# Antibody Fv edits against a DUF5615 domain-containing protein

Target, a DUF5615 domain-containing protein from Actinomycetota (residues written without a prefix): MFHHAVAERLRALGHDAVHVREIGLAATEDAVVASTARAERRAVVTENVADYAGERDVILVFVLKSHLPGGGAQSAALATALDRWAADNPDPYLGQHWPL

Starting Fv (heavy chain H: and light chain L:, each numbered sequentially): VH: QVQLQQSGGGLVQPGGSMKIFCAASGFTFSDYIMDWVRQSPEKGLEWVAEILSEANDYETYYAESVKGRFTITRDDSKSRMSLQMNSLRAEDTGIYYCSGSHNLREYWGQGTTVTVSS VL: DIQLTQTPLSLPVSLGDQASISCRSSQSEYPDLIAHSIHWYLQKPGQSPKLLIYKLSNRYSGVPDRFSGSGSGTDFTLKISSVEAEDLGVYFCSQSFSDVTFGGGTKLEIK

Here is the predicted structure of the unmutated complex.
């Protein structure tokens, strides 16, 4: 699970972004997170490919922490990657996306 | 009318302490990520510190050059951010700007001069 | 830290000239993300910096279309198609991919 600061950085960039911690889903199963995102027409951003790869009819955005700078820069770098992905994909298809 | 109004500053001896302030009006301060940026002739513009909103427990970040000496805080009920500066050095001399960001809006204060000199 | 190097340090112009200011990143890793995080500021005498271009090429609210930003890899450019008196001042590039850093500035001034 990514650091909760990422959602706030994305909101500063004008996105309607939330972290699961902010909506009471932090200790919730991945299927419930996916079904919530599906119902709200939201993308799920995660590094947990195995847990989400079977989810259908939802936008899945996979980012691996190992492909980002480490340490304190990671949340800013992730926000940049997602912002760029969103600019390139204003109407993303349902399915899996790899911004990096 | 959006405004970031800064106060504090002035002359301080090396090793001394000072607190500077940034007061916001005309926008929902509690939604904004808040930053301090300083400017000097020798180093130009230099990011100093950042504080996130209550949604992220007011998490703070510092440039390595000030870490351990400076403390950024905010009081959302007063729409105010502060920077406590301790163990001041000559290289901390400059104009300190506050800045806030949310939803593709970015606002800057007018700047406050801090001079660290014997 | 990502260092940003601006050239020239001073750019003398006549009103109506085209002006071009360069910014180069010290880091070659993540070139697309760094480019996406490049911003330009104008600081007029006695004022704070004001955001001019964000995310490489997007004009901030109220910025005239004579300003444009571009670049790729480690090399970024701000262009002013026809300089006006209100454009005079110091231009800074910045990056927000990691800890924010700024270029050293380019002073746009009258010949």
């Amino acid at each position: 699970m990514f650091h909760h600061a990422v959602a706030e950085r994305l909101r500063a960039l004008g996105h309607d972004a939330v972290h699961v911690r902010e909506i009471g889903l932090a200790a919730t199963e991945d299927a419930v997170v996916a079904s919530t995102a599906r119902a709200e027409r939201r993308a799920v951003v995660t590094e947990n490919v195995a847990d989400y790869a079977g989810e259908r009819d939802v936008i899945l955005v996979f980012v691996l922490k190992s492909h980002l700078p480490g340490g304190g820069a990671q949340s800013a770098a992730l926000a940049t990657a997602l912002d760029r992905w969103a600019a390139d994909n204003p109407d993303p298809y349902l399915g899996q996306h790899w911004p990096l | 009318q959006v405004q970031l109004q800064q106060s504090g500053g002035g002359l301080v001896q090396p090793g001394g302490s000072m607190k500077i302030f940034c007061a916001a009006s005309g926008f929902t301060f509690s939604d904004y990520i808040m930053d301090w940026v300083r400017q000097s002739p020798e180093k130009g513009l230099e990011w100093v510190a950042e504080i996130l909103s209550e949604a992220n427990d007011y998490e703070t970040y510092y440039a390595e050059s000030v870490k351990g000496r400076f403390t950024i805080t905010r009081d959302d009920s007063k729409s105010r951010m502060s920077l406590q500066m301790n163990s001041l050095r000559a290289e901390d001399t400059g104009i300190y700007y506050c800045s806030g960001s949310h939803n593709l809006r970015e606002y800057w204060g007018q700047g406050t001069t801090v001079t660290v000199s014997s | 830290d990502i260092q940003l190097t601006q050239t020239p340090l001073s750019l003398p112009v006549s009103l109506g000239d085209q002006a071009s200011i360069s910014c180069r990143s010290s880091q070659s890793e993540y070139p697309d993300l760094i480019a996406h995080s490049i911003h330009w500021y104008l600081q007029k005498p006695g004022q704070s910096p004001k955001l001019l271009i964000y995310k490489l090429s997007n004009r901030y609210s109220g910025v005239p279309d004579r300003f444009s930003g571009s670049g790729s890899g480690t090399d970024f450019t701000l262009k002013i198609s026809s300089v006006e008196a209100e454009d005079l001042g110091v231009y800074f590039c910045s990056q927000s991919f990691s800890d924010v850093t700024f270029g050293g500035g380019t002073k746009l001034e009258i010949k």

All structures and binding changes described here were predicted by computation, not observed in experiments.

## Candidate 1: D to E at position H:57

Changing D to E in CDR-H2 left predicted binding about the same. Both acids formed a salt bridge with target R21, suggesting that this pairing tolerated extra length. The starting design remained the running best.

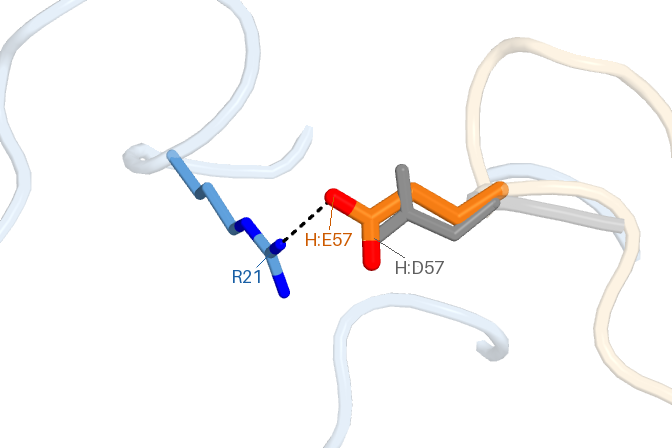
D to E at position H:57 beside target R21, with the old side chain gray, the new one orange and target residues blue. Only one of the repeated predictions is pictured each time, with dashes for its possible hydrogen bonds; a bond that most other predictions lack is treated as absent in the text.

## Candidate 2: L to I at position H:104, Y to D at position L:30

Together, these CDR-H3 and CDR-L1 edits weakened predicted binding. H:I104 kept the backbone hydrogen bond to A12 and packing on L13, and also reached G14. L:D30 made no lasting contact, whereas the tyrosine had lain against H67, L68 and P69 and bonded to the H67 backbone. Contacts from H:H102 to R11 and from the L:F97 backbone to A77 also disappeared. Neither edit could be blamed alone.

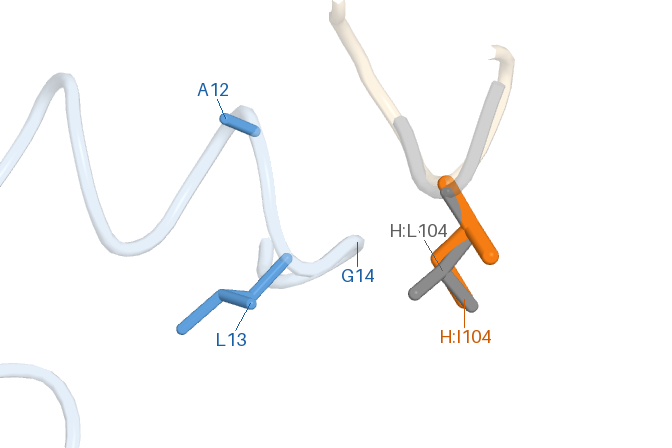
L to I at position H:104, with target A12, L13 and G14.

## Candidate 3: H to L at position L:36, F to L at position L:97

Leucines at these CDR-L1 and CDR-L3 positions had a negative predicted effect. L:L36 still touched T80 and R84, but the histidine's hydrogen bonds to D83 and the R84 backbone were gone, as befits a nonpolar side chain. L:L97 touched only A77, losing its backbone bond there and the ring's packing on P69 and T80. Either set of losses could have contributed.

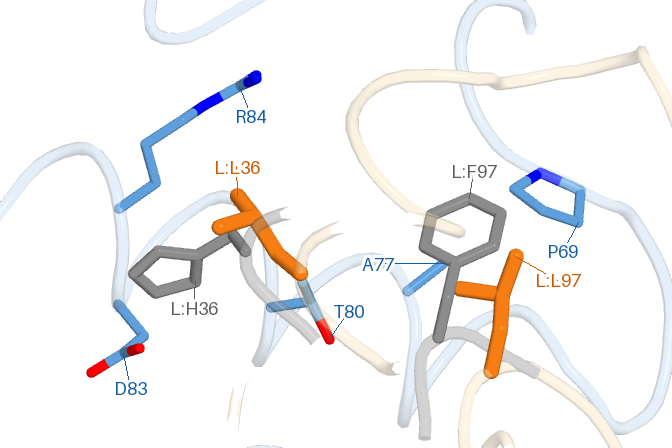
H to L at position L:36 and F to L at position L:97, with target P69, A77, T80, D83 and R84.

## Candidate 4: L to Q at position H:52, D to I at position L:32

This candidate, edited in CDR-H2 and CDR-L1, was expected to be a much weaker binder. H:L52 had rested against A5 and E8, and L:D32 had formed a salt bridge with R84. The new complex could not be modelled reliably, so the loss of hydrophobic packing and charge pairing was only a possible explanation.

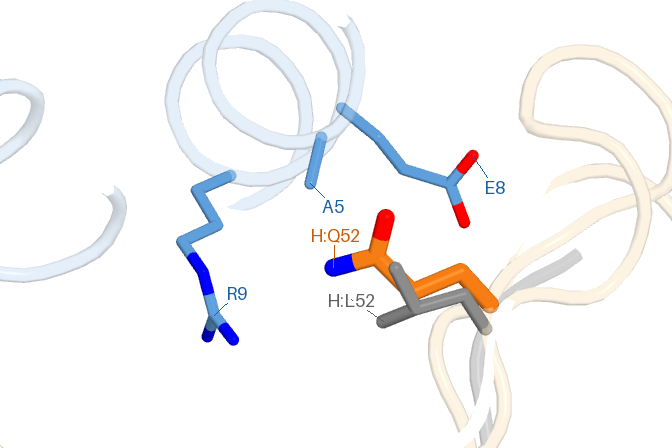
L to Q at position H:52, with target A5, E8 and R9.

## Candidate 5: N to H at position H:56

Predicted binding was weaker with histidine at this CDR-H2 position. The asparagine had hydrogen-bonded to H4, E8 and the A5 backbone. Histidine bonded to H4, E8, R11 and E22, so the contacts did not explain the decline. Its larger ring may have fitted less comfortably against the helix.

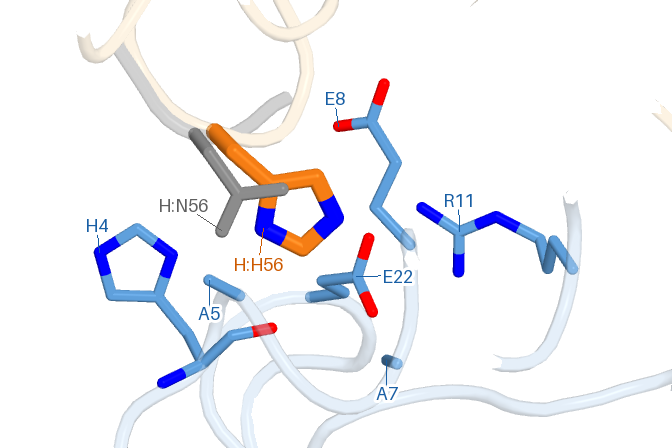
N to H at position H:56, with target H4, A5, E8, R11 and E22.

## Candidate 6: F to L at position L:97

On its own, this CDR-L3 edit had a negative predicted effect. Leucine retained packing on A77 and T80 but lost P69 and the backbone bond to A77, while L:Y30 lost its bond to H67. A broad aromatic ring probably suited this surface better than a smaller, branched side chain.

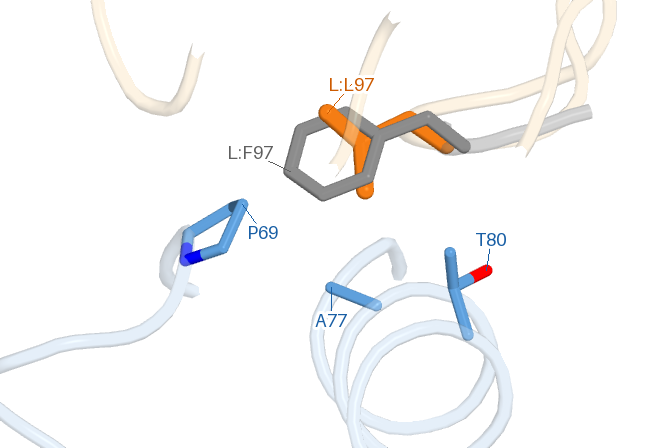
F to L at position L:97, with target P69, A77 and T80.

## Candidate 7: S to N at position L:96, F to Y at position L:97

The predicted effect of these adjacent CDR-L3 edits was roughly neutral, and they were not kept. Position L:96 stayed at the margin of the interface. L:Y97 lost P69 but preserved packing on A77 and T80 and the A77 backbone bond, adding a bond from its backbone to T80. This was consistent with a preference for an aromatic ring.

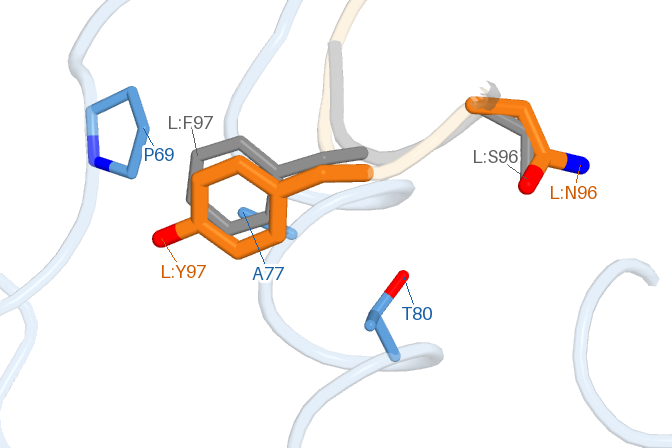
S to N at position L:96 and F to Y at position L:97, with target P69, A77 and T80.

## Candidate 8: Y to M at position L:30

Methionine in CDR-L1 made little difference to predicted binding and was not adopted. It only grazed H67, giving up the tyrosine's hydrogen bond and its packing from H67 to P69. Those contacts therefore seemed dispensable, although a new bond from the L:F97 backbone to T80 may have compensated.

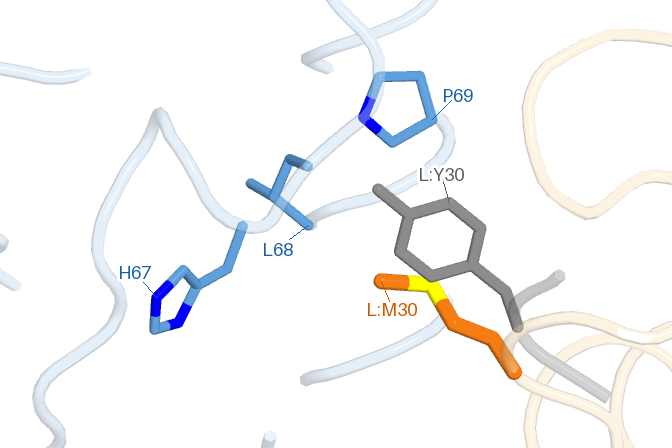
Y to M at position L:30, with target H67, L68 and P69.

## Candidate 9: L to R at position H:52, N to Y at position H:56

Predicted binding was far weaker after these two CDR-H2 edits, and no dependable model of the complex emerged. The original residues had lain against the helix bearing H4, A5 and E8. Bulkier replacements may have crowded it, but their separate effects were unresolved.

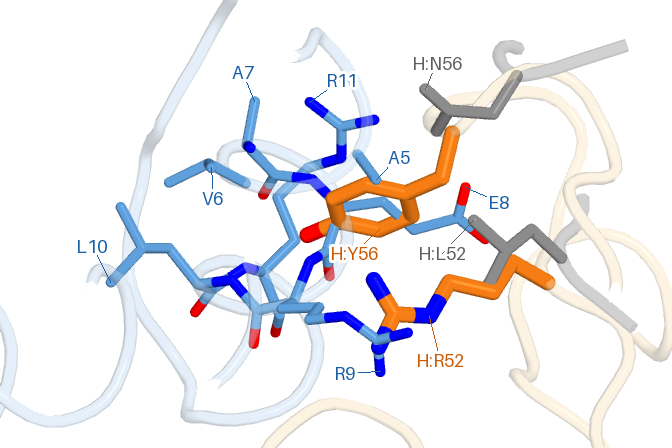
L to R at position H:52 and N to Y at position H:56, overlaid on the earlier design's pose, with target A5 through R11.

## Candidate 10: A to R at position H:55

Arginine at this CDR-H2 position had a positive predicted effect. Alanine had scarcely reached R11, R21 and E22, whereas the long, cationic side chain formed a salt bridge with E22. That attraction apparently outweighed the nearby like charge of R11. This candidate replaced the starting design as the running best.

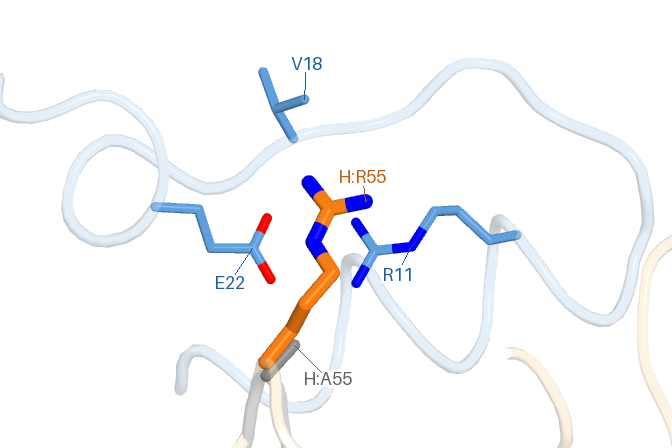
A to R at position H:55, with target R11, V18 and E22.

## Candidate 11: V to I at position L:100

This conservative CDR-L3 edit left predicted binding essentially unchanged. Neither side chain made sustained contact with the target, and the running best kept valine.

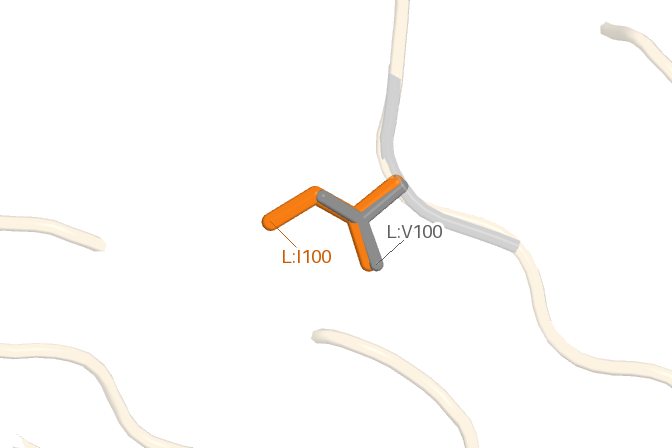
V to I at position L:100, with no target residue near enough to be drawn.

## Candidate 12: L to I at position H:52

With isoleucine in CDR-H2, the Fv was expected to be a weaker binder. Packing on E8 persisted, but that on A5 was lost, and E8 also lost its bond to the H:S53 backbone and its packing with H:N56. Since the two residues are hydrophobic isomers, shape was the likely cause: isoleucine branches closer to the backbone.

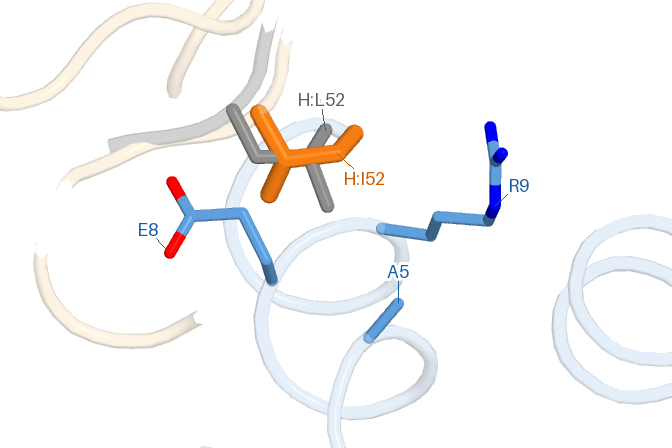
L to I at position H:52, with target A5, E8 and R9.

## Candidate 13: L to R at position H:52

As a single edit, arginine here had a strongly negative predicted effect. The Fv could not be placed on the target with confidence, leaving its new contacts unknown. A long, charged side chain plausibly fitted poorly where leucine had met A5 and E8, close to the positive R9.

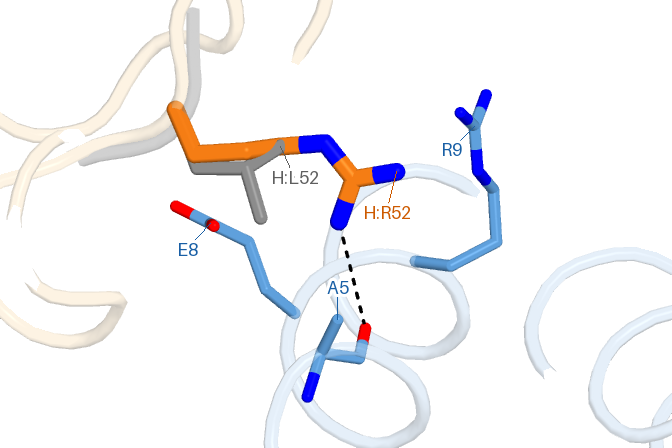
L to R at position H:52, with target A5, E8 and R9.

## Candidate 14: S to V at position H:101, S to T at position L:98

Predicted binding became stronger with these CDR-H3 and CDR-L3 edits, and both entered the running best. Each serine had only skimmed the target. H:V101 now packed against A12 and L:T98 against A73, while H:I33 gained packing on R9 and H:R55 on R11. The added methyl groups probably complemented the small, nonpolar alanines, though neither edit was tested alone.

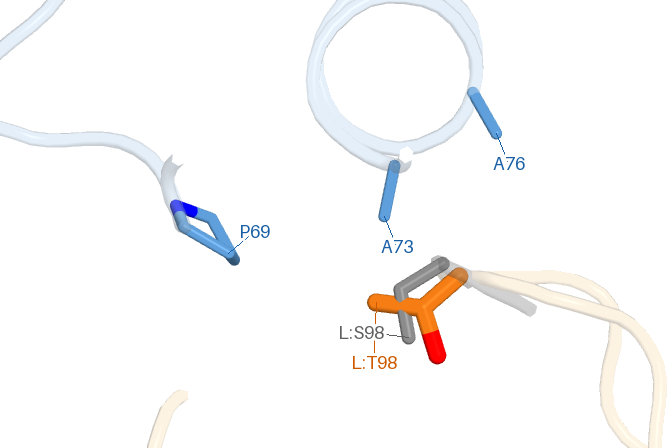
S to T at position L:98, with target P69, A73 and A76.

## Candidate 15: L to Y at position L:33, H to Y at position L:36

Two tyrosines in CDR-L1 made predicted binding weaker. L:Y33 kept the leucine's contacts with T80, A81 and R84 and extended to target L100 and the P99 backbone. L:Y36 lost T80 and the hydrogen bonds to D83 and the R84 backbone. As in candidate 3, losing the histidine's bonds may have mattered, but the second edit left this uncertain.

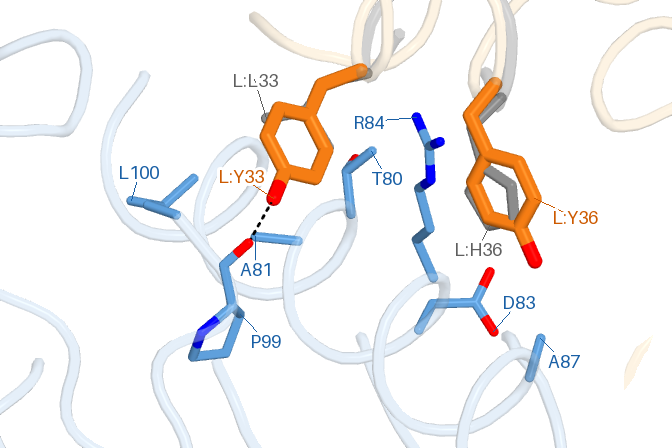
L to Y at position L:33 and H to Y at position L:36, with target T80, A81, D83, R84, P99 and L100.

## Candidate 16: R to W at position H:55, N to Y at position H:103

The predicted effect of this CDR-H2 and CDR-H3 pair was large and negative. The uncharged H:W55 touched E22 but could not keep the salt bridge. H:Y103 gained packing on R11, G14 and H15 but lost the backbone bond to A12. H:L52 also lost contact with A5 and E8, suggesting that one or both rings had disturbed the surrounding fit.

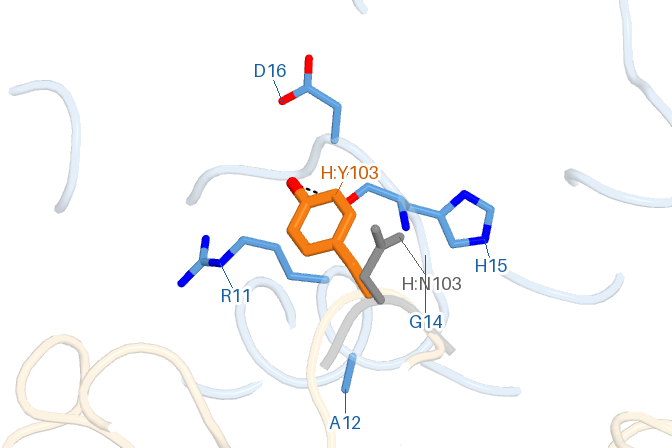
N to Y at position H:103, with target R11, A12, G14 and H15.

## Candidate 17: N to S at position H:56

Serine at this CDR-H2 position strengthened predicted binding and joined the running best. The asparagine had packed against H4 and E8 and bonded to both, as well as to E22. Serine bonded only to E8 and, through its backbone, to H4, and both H:L52 and H:R55 lost some packing. The contacts thus offered no clear explanation. Relief of crowding would fit both this result and the weaker predictions for candidates carrying histidine or tyrosine here.

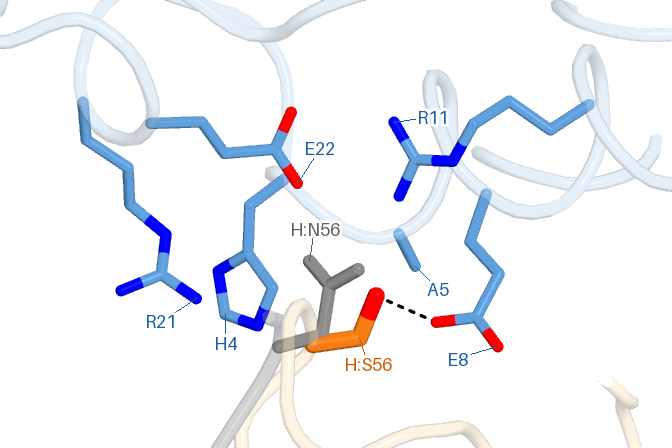
N to S at position H:56, with target H4, A5, E8 and E22.

## Final design

Candidate 17 was the best overall: VH: QVQLQQSGGGLVQPGGSMKIFCAASGFTFSDYIMDWVRQSPEKGLEWVAEILSERSDYETYYAESVKGRFTITRDDSKSRMSLQMNSLRAEDTGIYYCSGVHNLREYWGQGTTVTVSS VL: DIQLTQTPLSLPVSLGDQASISCRSSQSEYPDLIAHSIHWYLQKPGQSPKLLIYKLSNRYSGVPDRFSGSGSGTDFTLKISSVEAEDLGVYFCSQSFTDVTFGGGTKLEIK

It carried A to R at position H:55, N to S at position H:56, S to V at position H:101 and S to T at position L:98. It was expected to be a much stronger binder than the starting Fv, and its interface was modelled with confidence.

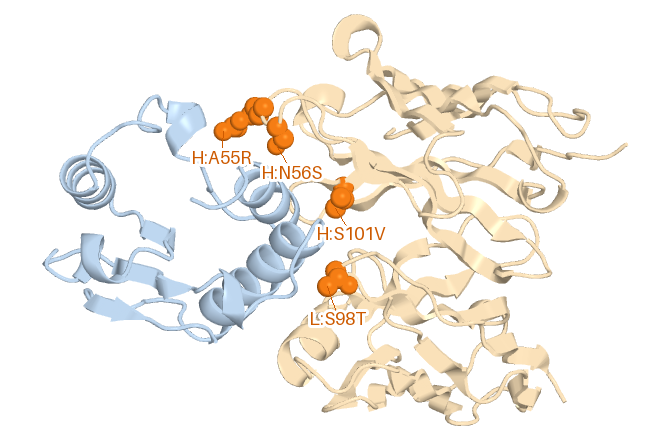
The whole final complex, with the target pale blue, the binder pale orange and side chains that differ from the start as orange spheres.

## What the predictions favored

Around the target's first helix, the predictions favored leucine at H:52 against A5, a small polar residue at H:56, and arginine at H:55 reaching E22. On the other patch, they favored an aromatic ring at L:97 against A77 and T80 and, less certainly, a hydrogen-bonding histidine at L:36 beside D83. Valine at H:101 and threonine at L:98, each facing an alanine, were favored as a pair.

The modelled interface also retained backbone bonds from H:N103 and H:L104 around A12, and salt bridges joining H:E50 to R9, H:D57 to R21, L:D32 to R84 and L:K55 to D83, though none was removed in isolation. Glutamate at H:57, methionine at L:30 and isoleucine at L:100 were tolerated.

The predictions argued against isoleucine or arginine at H:52, a ring at H:56, leucine at L:97, and paired bulky aromatics at H:55 and H:103 or at L:33 and L:36. Close fit and matched charge appeared to matter more than additional contacts.